# Nanobody variants against a Nocardioides DUF1905 protein

The target was a DUF1905 domain-containing protein from Nocardioides.

Target sequence: MESAAAGGEPDGGGTWEFEAEPWPYETGSWVFVTLPEDVDEEVRLLSGPRRGFGSVRVEVSCGSSTWSTSVFPSADGFVLPLKAAVRRAELLEVGSPARFTLRLL

Starting nanobody (VHH), numbered sequentially along the chain: QVQLQESGGGLVQAGGSLRLSCAASGSISSIITSGWYRQAPGKEREFVAAIIIRGLLRYADSVKGRFTISRDNAKNTVYLQMNSLKPEDTAVYYCAVILVSRPDRPYWGQGTQVTVSS

Co-folded model of the target and the binder:
Amino acid sequence: MESAAAGGEPDGGGTWEFEAEPWPYETGSWVFVTLPEDVDEEVRLLSGPRRGFGSVRVEVSCGSSTWSTSVFPSADGFVLPLKAAVRRAELLEVGSPARFTLRLL
Amino acid sequence: QVQLQESGGGLVQAGGSLRLSCAASGSISSIITSGWYRQAPGKEREFVAAIIIRGLLRYADSVKGRFTISRDNAKNTVYLQMNSLKPEDTAVYYCAVILVSRPDRPYWGQGTQVTVSS
């Protein structure tokens, strides 16, 4: 199915490793990555029916940083906000792909 | 900080219509999701409708086809047009927003009462 696109180690499901390019949200104060299509589809399937605003709680790792947040639906798939503190700690820059591990909570 | 001011609630006969408004002020450029929840007496607060990042719309199944959510960006106001109202739509309706800076928890309005009589 999409196992090759997950690019990760075998696990109990609900965890993905992917590469994504940060992009700026409207004001430039916040930065997002868009989940790749295959990861987006699996998150939709495994997180069950959409509740409330449709966001999904996740734990994210990048480099040495691990934090909890939500991915949010958008016209282009789920988007993951990157906190300024994480961006500084991991030297994440708009336009420069980075590797993330995402786990459903 | 964001302040939410709801309006448009009231008493209406079944089959009627109401339009709720939620005007946002403060750090409004950070709002990525806006929407409405409702809570009837003795029930849990339930999702009604949302405008999500980049304009994706979502509705609870119980209101699809009858309610329409929209946004006036110039006024930073979200609307809920409620048509074909039923007594079971009676509830306190809450505006809610999610800011990019606090993506895990919504800011809530104070609520506005909608009462639909038969």

All structures and binding effects described here were computed, and none was measured.

## 1. S101V

S101, in the binder's CDR3, only grazed target W30. Its substitution by valine was predicted to be neutral, so the starting design remained the incumbent. V101 rested more fully against W30, but that extra nonpolar contact apparently added little.

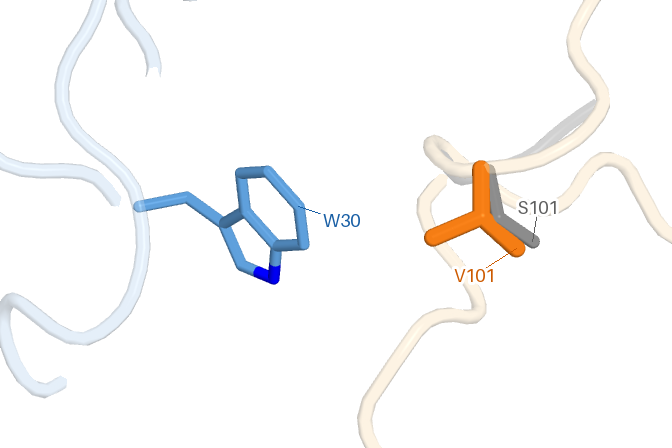
S101V beside target W30, with the old binder laid onto the new pose, the old side chain in gray, the new in orange and the target residue in blue. Throughout, dashed lines are the polar contacts of just the one model drawn; the description keeps to bonds found in a majority of the models.

## 2. I31L

CDR1 residue I31, which had no stable contact with the target, became leucine. The variant ranked about level with the incumbent and was set aside. L31 just brushed target Y25, probably too lightly to matter.

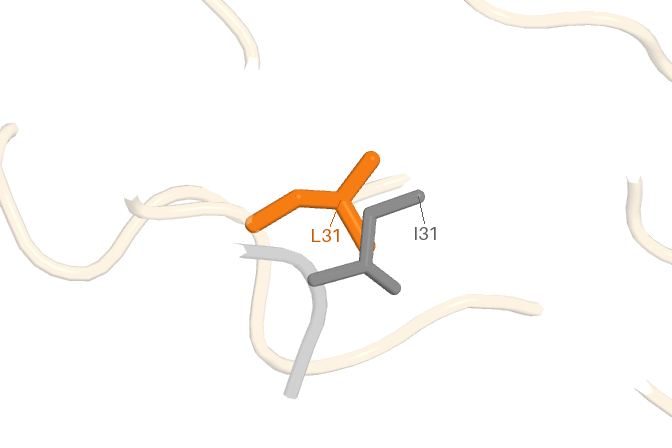
I31L, with no target residue near enough to be drawn.

## 3. I32F

Phenylalanine replaced I32, a CDR1 residue lying against target F72. Predicted affinity was essentially unchanged, and isoleucine stayed. The variant could not be placed reliably, leaving the role of the larger ring unclear.

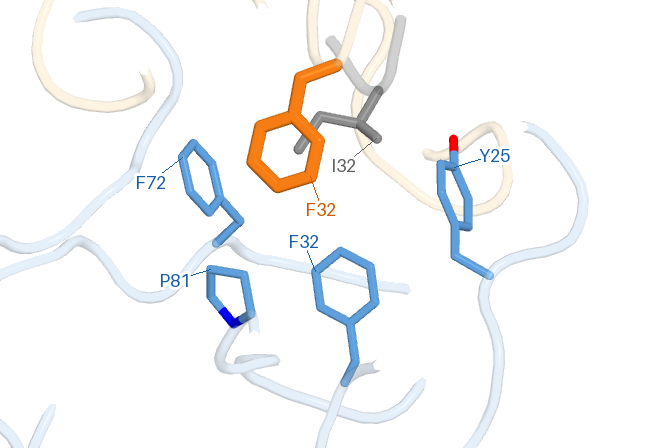
Binder I32F with target Y25, F32, F72 and P81.

## 4. P103V/R105G

Two CDR3 residues changed together: P103, which leaned on target F72, and R105, which had no consistent partner. The pair came out even in the prediction and was dropped. V103 met target T69 and S70 instead, while G105 made no steady contact. Binder V100 gained target P81, and binder L56 lost target P73, so gains and losses may have cancelled.

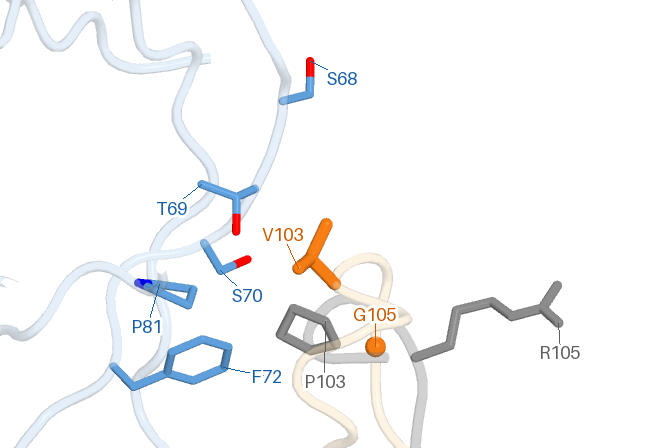
P103V/R105G with target S68, T69, S70, F72 and P81.

## 5. S29A/A50K

This variant altered CDR1 residue S29, which had no lasting target contact, and framework residue A50, which sat against target F53. It ranked worse and was discarded. Its pose was uncertain. A long, charged lysine would plausibly fit poorly beside the target's phenyl ring, but neither substitution was tested alone.

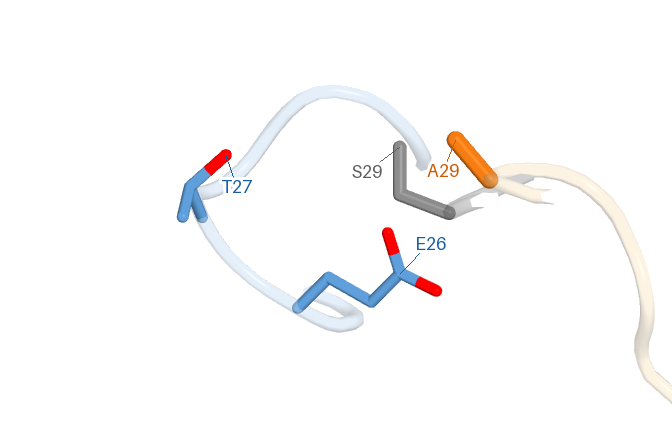
S29A with target E26 and T27.

## 6. P103T

CDR3 residue P103, resting on target F72, became threonine. Predicted affinity increased, and the variant became the incumbent. T103 kept the F72 contact and formed hydrogen bonds to both the backbone and side chain of target S70. Its hydroxyl probably made the difference, since similarly shaped valine had brought no gain, albeit alongside R105G.

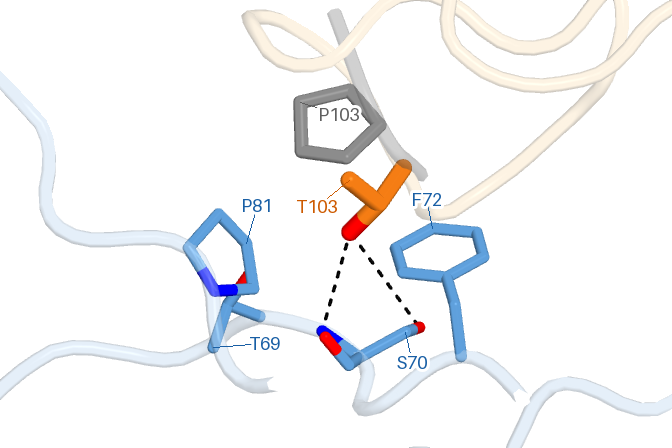
P103T with target T69, S70, F72 and P81.

## 7. T33V

In CDR1, T33 touched target F53. Valine here came out ahead in the prediction and was carried forward. V33 reached both F53 and F72 of the target, and binder R58 and P106 also closed in on target F53. Exchanging a hydroxyl for a methyl group likely suited these aromatic surroundings.

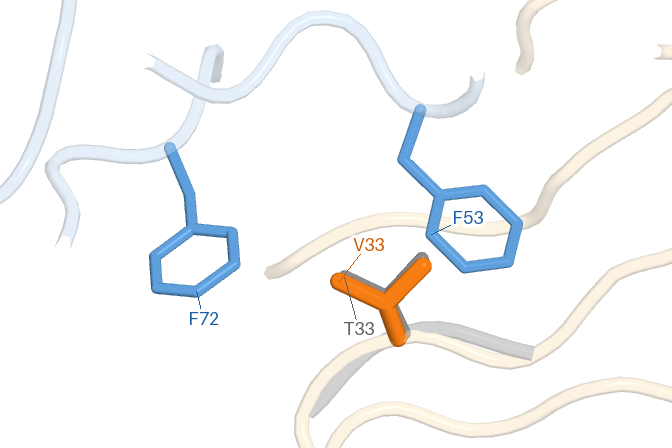
T33V with target F53 and F72.

## 8. I53F

CDR2 residue I53 lay against target Y25, F32, F72 and V79 in the incumbent. Phenylalanine was predicted to be beneficial and was adopted. The binder's new F53 kept Y25, F32 and V79 and traded F72 for target W23, while binder I32 gained target F32. A broad ring may have covered this largely aromatic patch better than a branched chain.

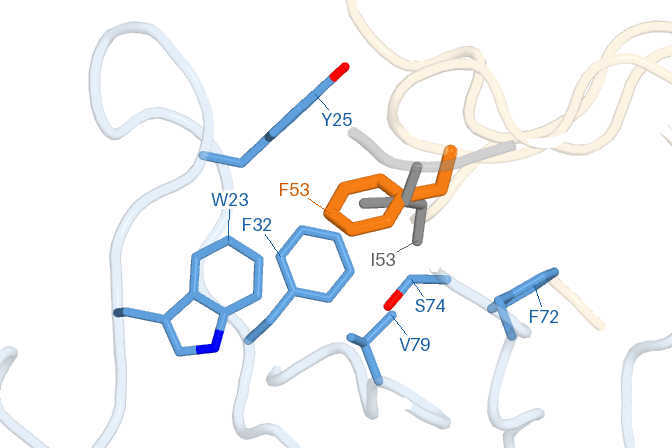
Binder I53F with target W23, Y25, F32, F72, S74 and V79.

## 9. R58W

R58 in CDR2 donated hydrogen bonds to the backbone of target G52 and F53 and lay along target F53 and G54. With tryptophan there, predicted affinity was far lower, and the incumbent stood. No dependable pose emerged, but a rigid indole presumably could not reproduce arginine's bonds to this loop.

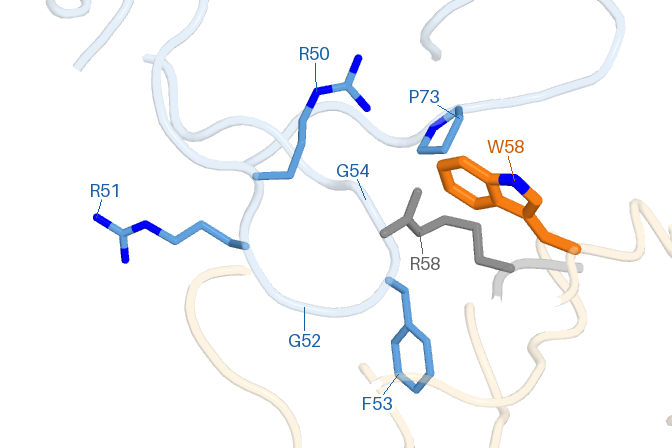
R58W with target R50, R51, G52, F53, G54 and P73.

## 10. R58K

The same arginine, bonded to the target loop at G52 and F53, was changed to lysine. This variant came out behind in the prediction and was not kept. K58 retained only the hydrogen bond to the G52 backbone. Positive charge alone seemed insufficient without arginine's flat guanidinium group, which can bond and stack at once.

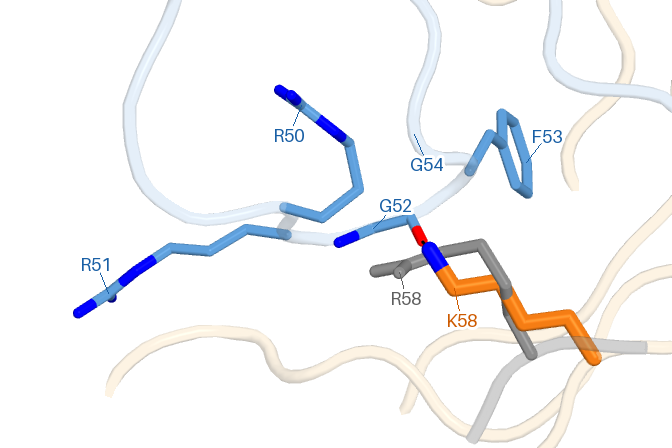
R58K with target R50, R51, G52, F53 and G54.

## 11. S29T

By this stage, CDR1 residue S29 lightly touched target W30. Threonine left the ranking about the same, so serine stayed. T29 formed a hydrogen bond to W30 through its own backbone, an interaction that brought no evident advantage.

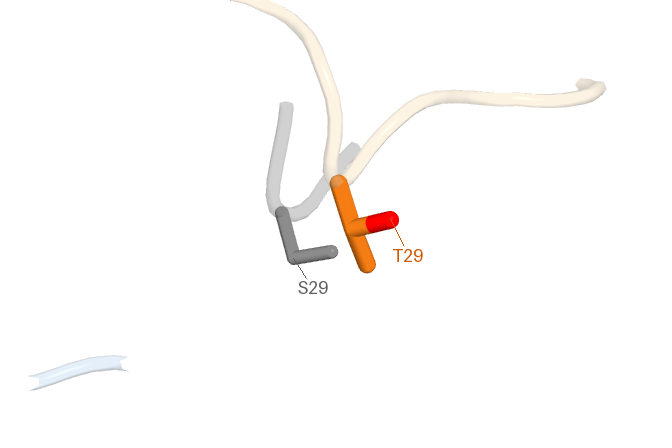
S29T, with no target residue close enough to show.

## 12. S30N

Neighbouring S30 in CDR1, also in glancing contact with target W30, became asparagine. The variant ranked better and took over as the incumbent. N30 still only skimmed W30, so the contacts did not explain the gain.

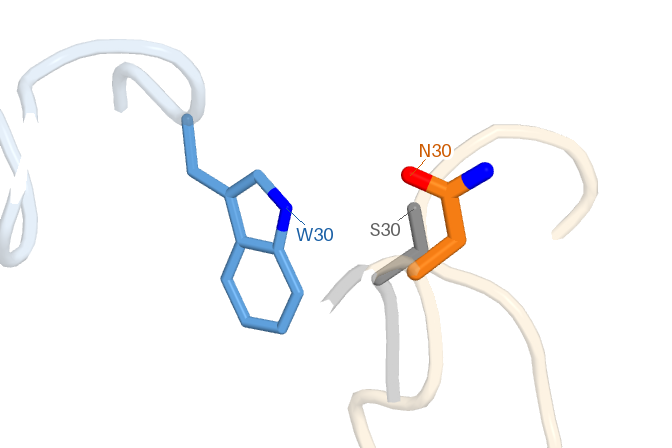
Binder S30N with target W30.

## 13. S29D

Aspartate replaced CDR1 residue S29, still at the fringe of target W30. Predicted affinity decreased, and serine was retained. D29 made the same marginal contact, which offered no explanation. One possibility was that a negative charge was less welcome here than uncharged serine or threonine.

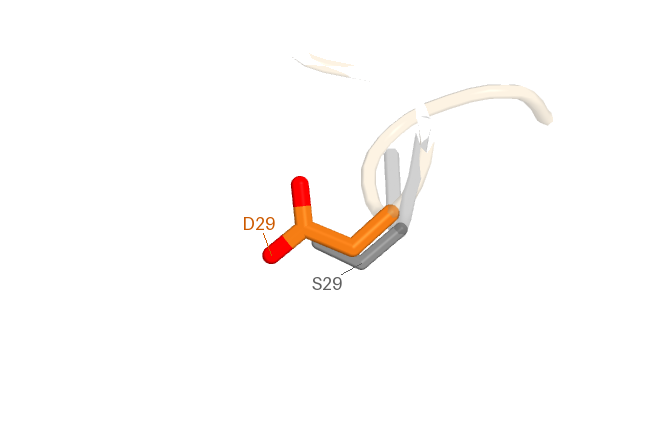
S29D, with no target residue within drawing distance.

## 14. R58H

Histidine took the place of CDR2 residue R58, which engaged target G52, F53 and G54. The substitution was predicted to be strongly deleterious and was rejected. H58 held no stable target contact, and the surrounding interface shifted. Binder F47, F53 and L56 lost target G52, W30 and P73, respectively, while binder Y37 gained a hydrogen bond to the target F53 backbone and binder R54 met target E26. Histidine was probably too short to anchor the loop.

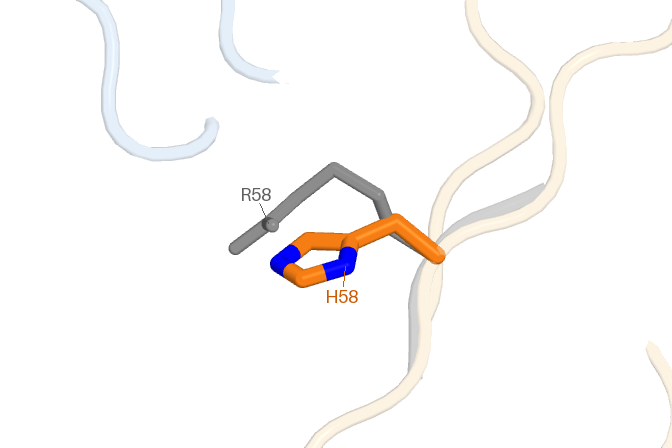
R58H, with the old binder laid onto the new pose and no target residue near enough to be drawn.

## 15. T103Y

In the incumbent, CDR3 residue T103 formed hydrogen bonds to target T69 and the S70 backbone and touched F72. The tyrosine variant ranked far worse, so threonine stayed. Y103 lay against target S68 and T69 without those bonds, and binder F53 lost target W30. The long aromatic side chain likely carried its hydroxyl beyond the partners threonine could reach.

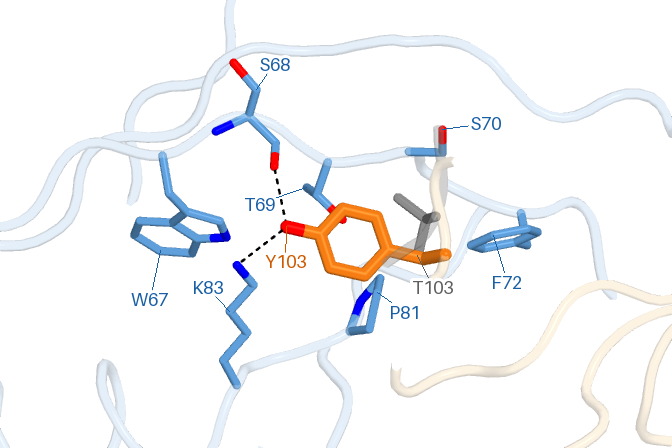
T103Y with target W67, S68, T69, S70, F72, P81 and K83.

## 16. I52V

CDR2 residue I52, in contact with target P73, was shortened to valine. Predicted affinity was lower, and the incumbent was unchanged. V52 still touched P73, while target W30 gained a hydrogen bond from binder N30 and lost its contact with binder F53. Removing one carbon may have loosened the fit of CDR2.

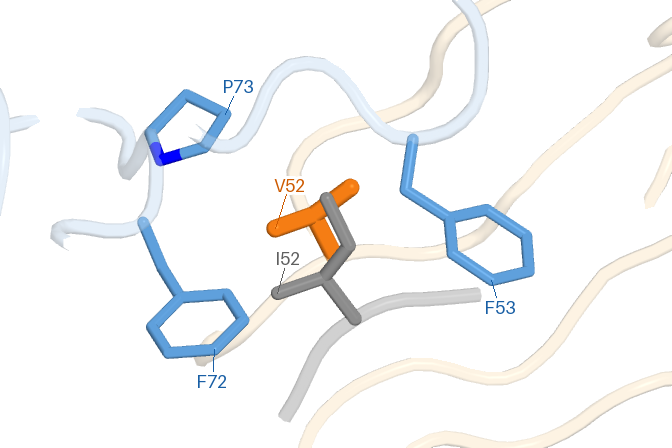
I52V with target F53, F72 and P73.

## 17. P106L

P106 in CDR3 no longer had a steady target contact in the incumbent. Leucine gave higher predicted affinity and was carried forward. L106 settled against target F53, suggesting that its longer nonpolar side chain helped enclose that ring.

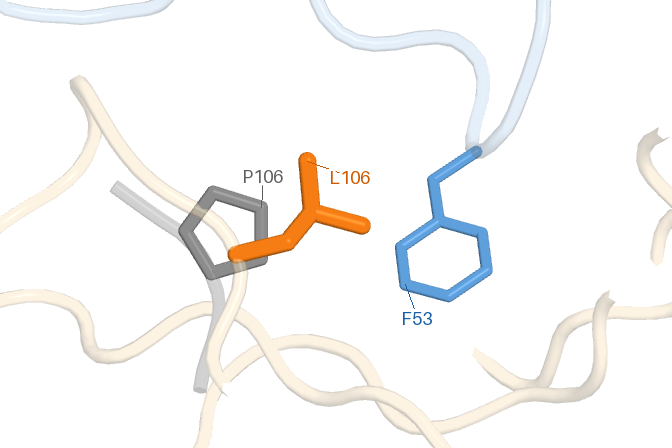
P106L with target F53.

## 18. I28T/L56Y

Threonine replaced I28 in CDR1, which had no regular target partner, and tyrosine replaced L56 in CDR2, which covered target P73 and S74. The pair came out ahead in the prediction, and both were kept. T28 remained unengaged, whereas Y56 extended the existing contacts to target A75. That wider coverage was a plausible contributor, but the two effects were not separated.

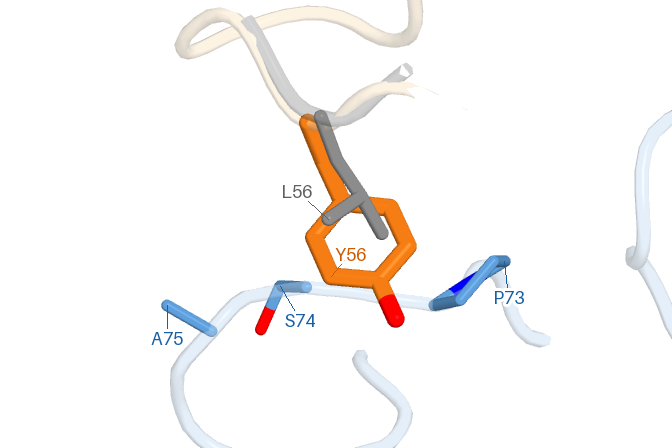
L56Y with target P73, S74 and A75.

## The best design and what the target favors

The last incumbent, I28T/S30N/T33V/I53F/L56Y/P103T/P106L, was the best overall. It ranked far better than the start and had a confidently predicted interface.

Final sequence: QVQLQESGGGLVQAGGSLRLSCAASGSTSNIIVSGWYRQAPGKEREFVAAIIFRGYLRYADSVKGRFTISRDNAKNTVYLQMNSLKPEDTAVYYCAVILVSRTDRLYWGQGTQVTVSS

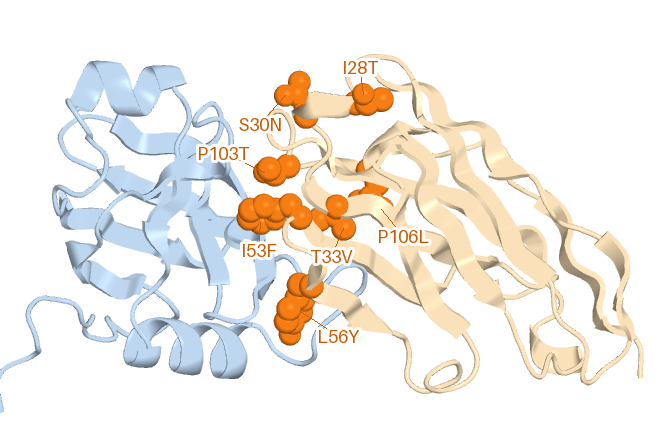
The final complex, with the target in pale blue, the binder in pale orange and side chains that differ from the start as orange spheres.

The predictions favored a largely nonpolar enclosure for the target's loop residue F53, built from binder V33, Y37, F47, A50, A96, I98 and L106. Nearby, binder I32, V33 and I98 covered target F72.

The target's aromatic strand surface favored phenylalanine at binder position 53, against Y25, W30, F32 and V79. Binder V100 added contacts with target W30 and P81, while binder R54 lay on target W23 and Y25 and formed a salt bridge with D76, though neither position was varied. Along target P73 to A75, the preferred design carried isoleucine at 52 and tyrosine at 56, the latter tested only with I28T.

Two polar binder positions were especially selective. The predictions favored arginine at 58, bonding to the target backbone at G52, and threonine at 103, offering a short-reach hydroxyl near target S70. They also preferred asparagine at 30, for no clear structural reason.

In the binder, the predictions argued against tryptophan, histidine or even lysine at 58, tyrosine at 103, valine at 52, aspartate at 29 and, less certainly, lysine at 50.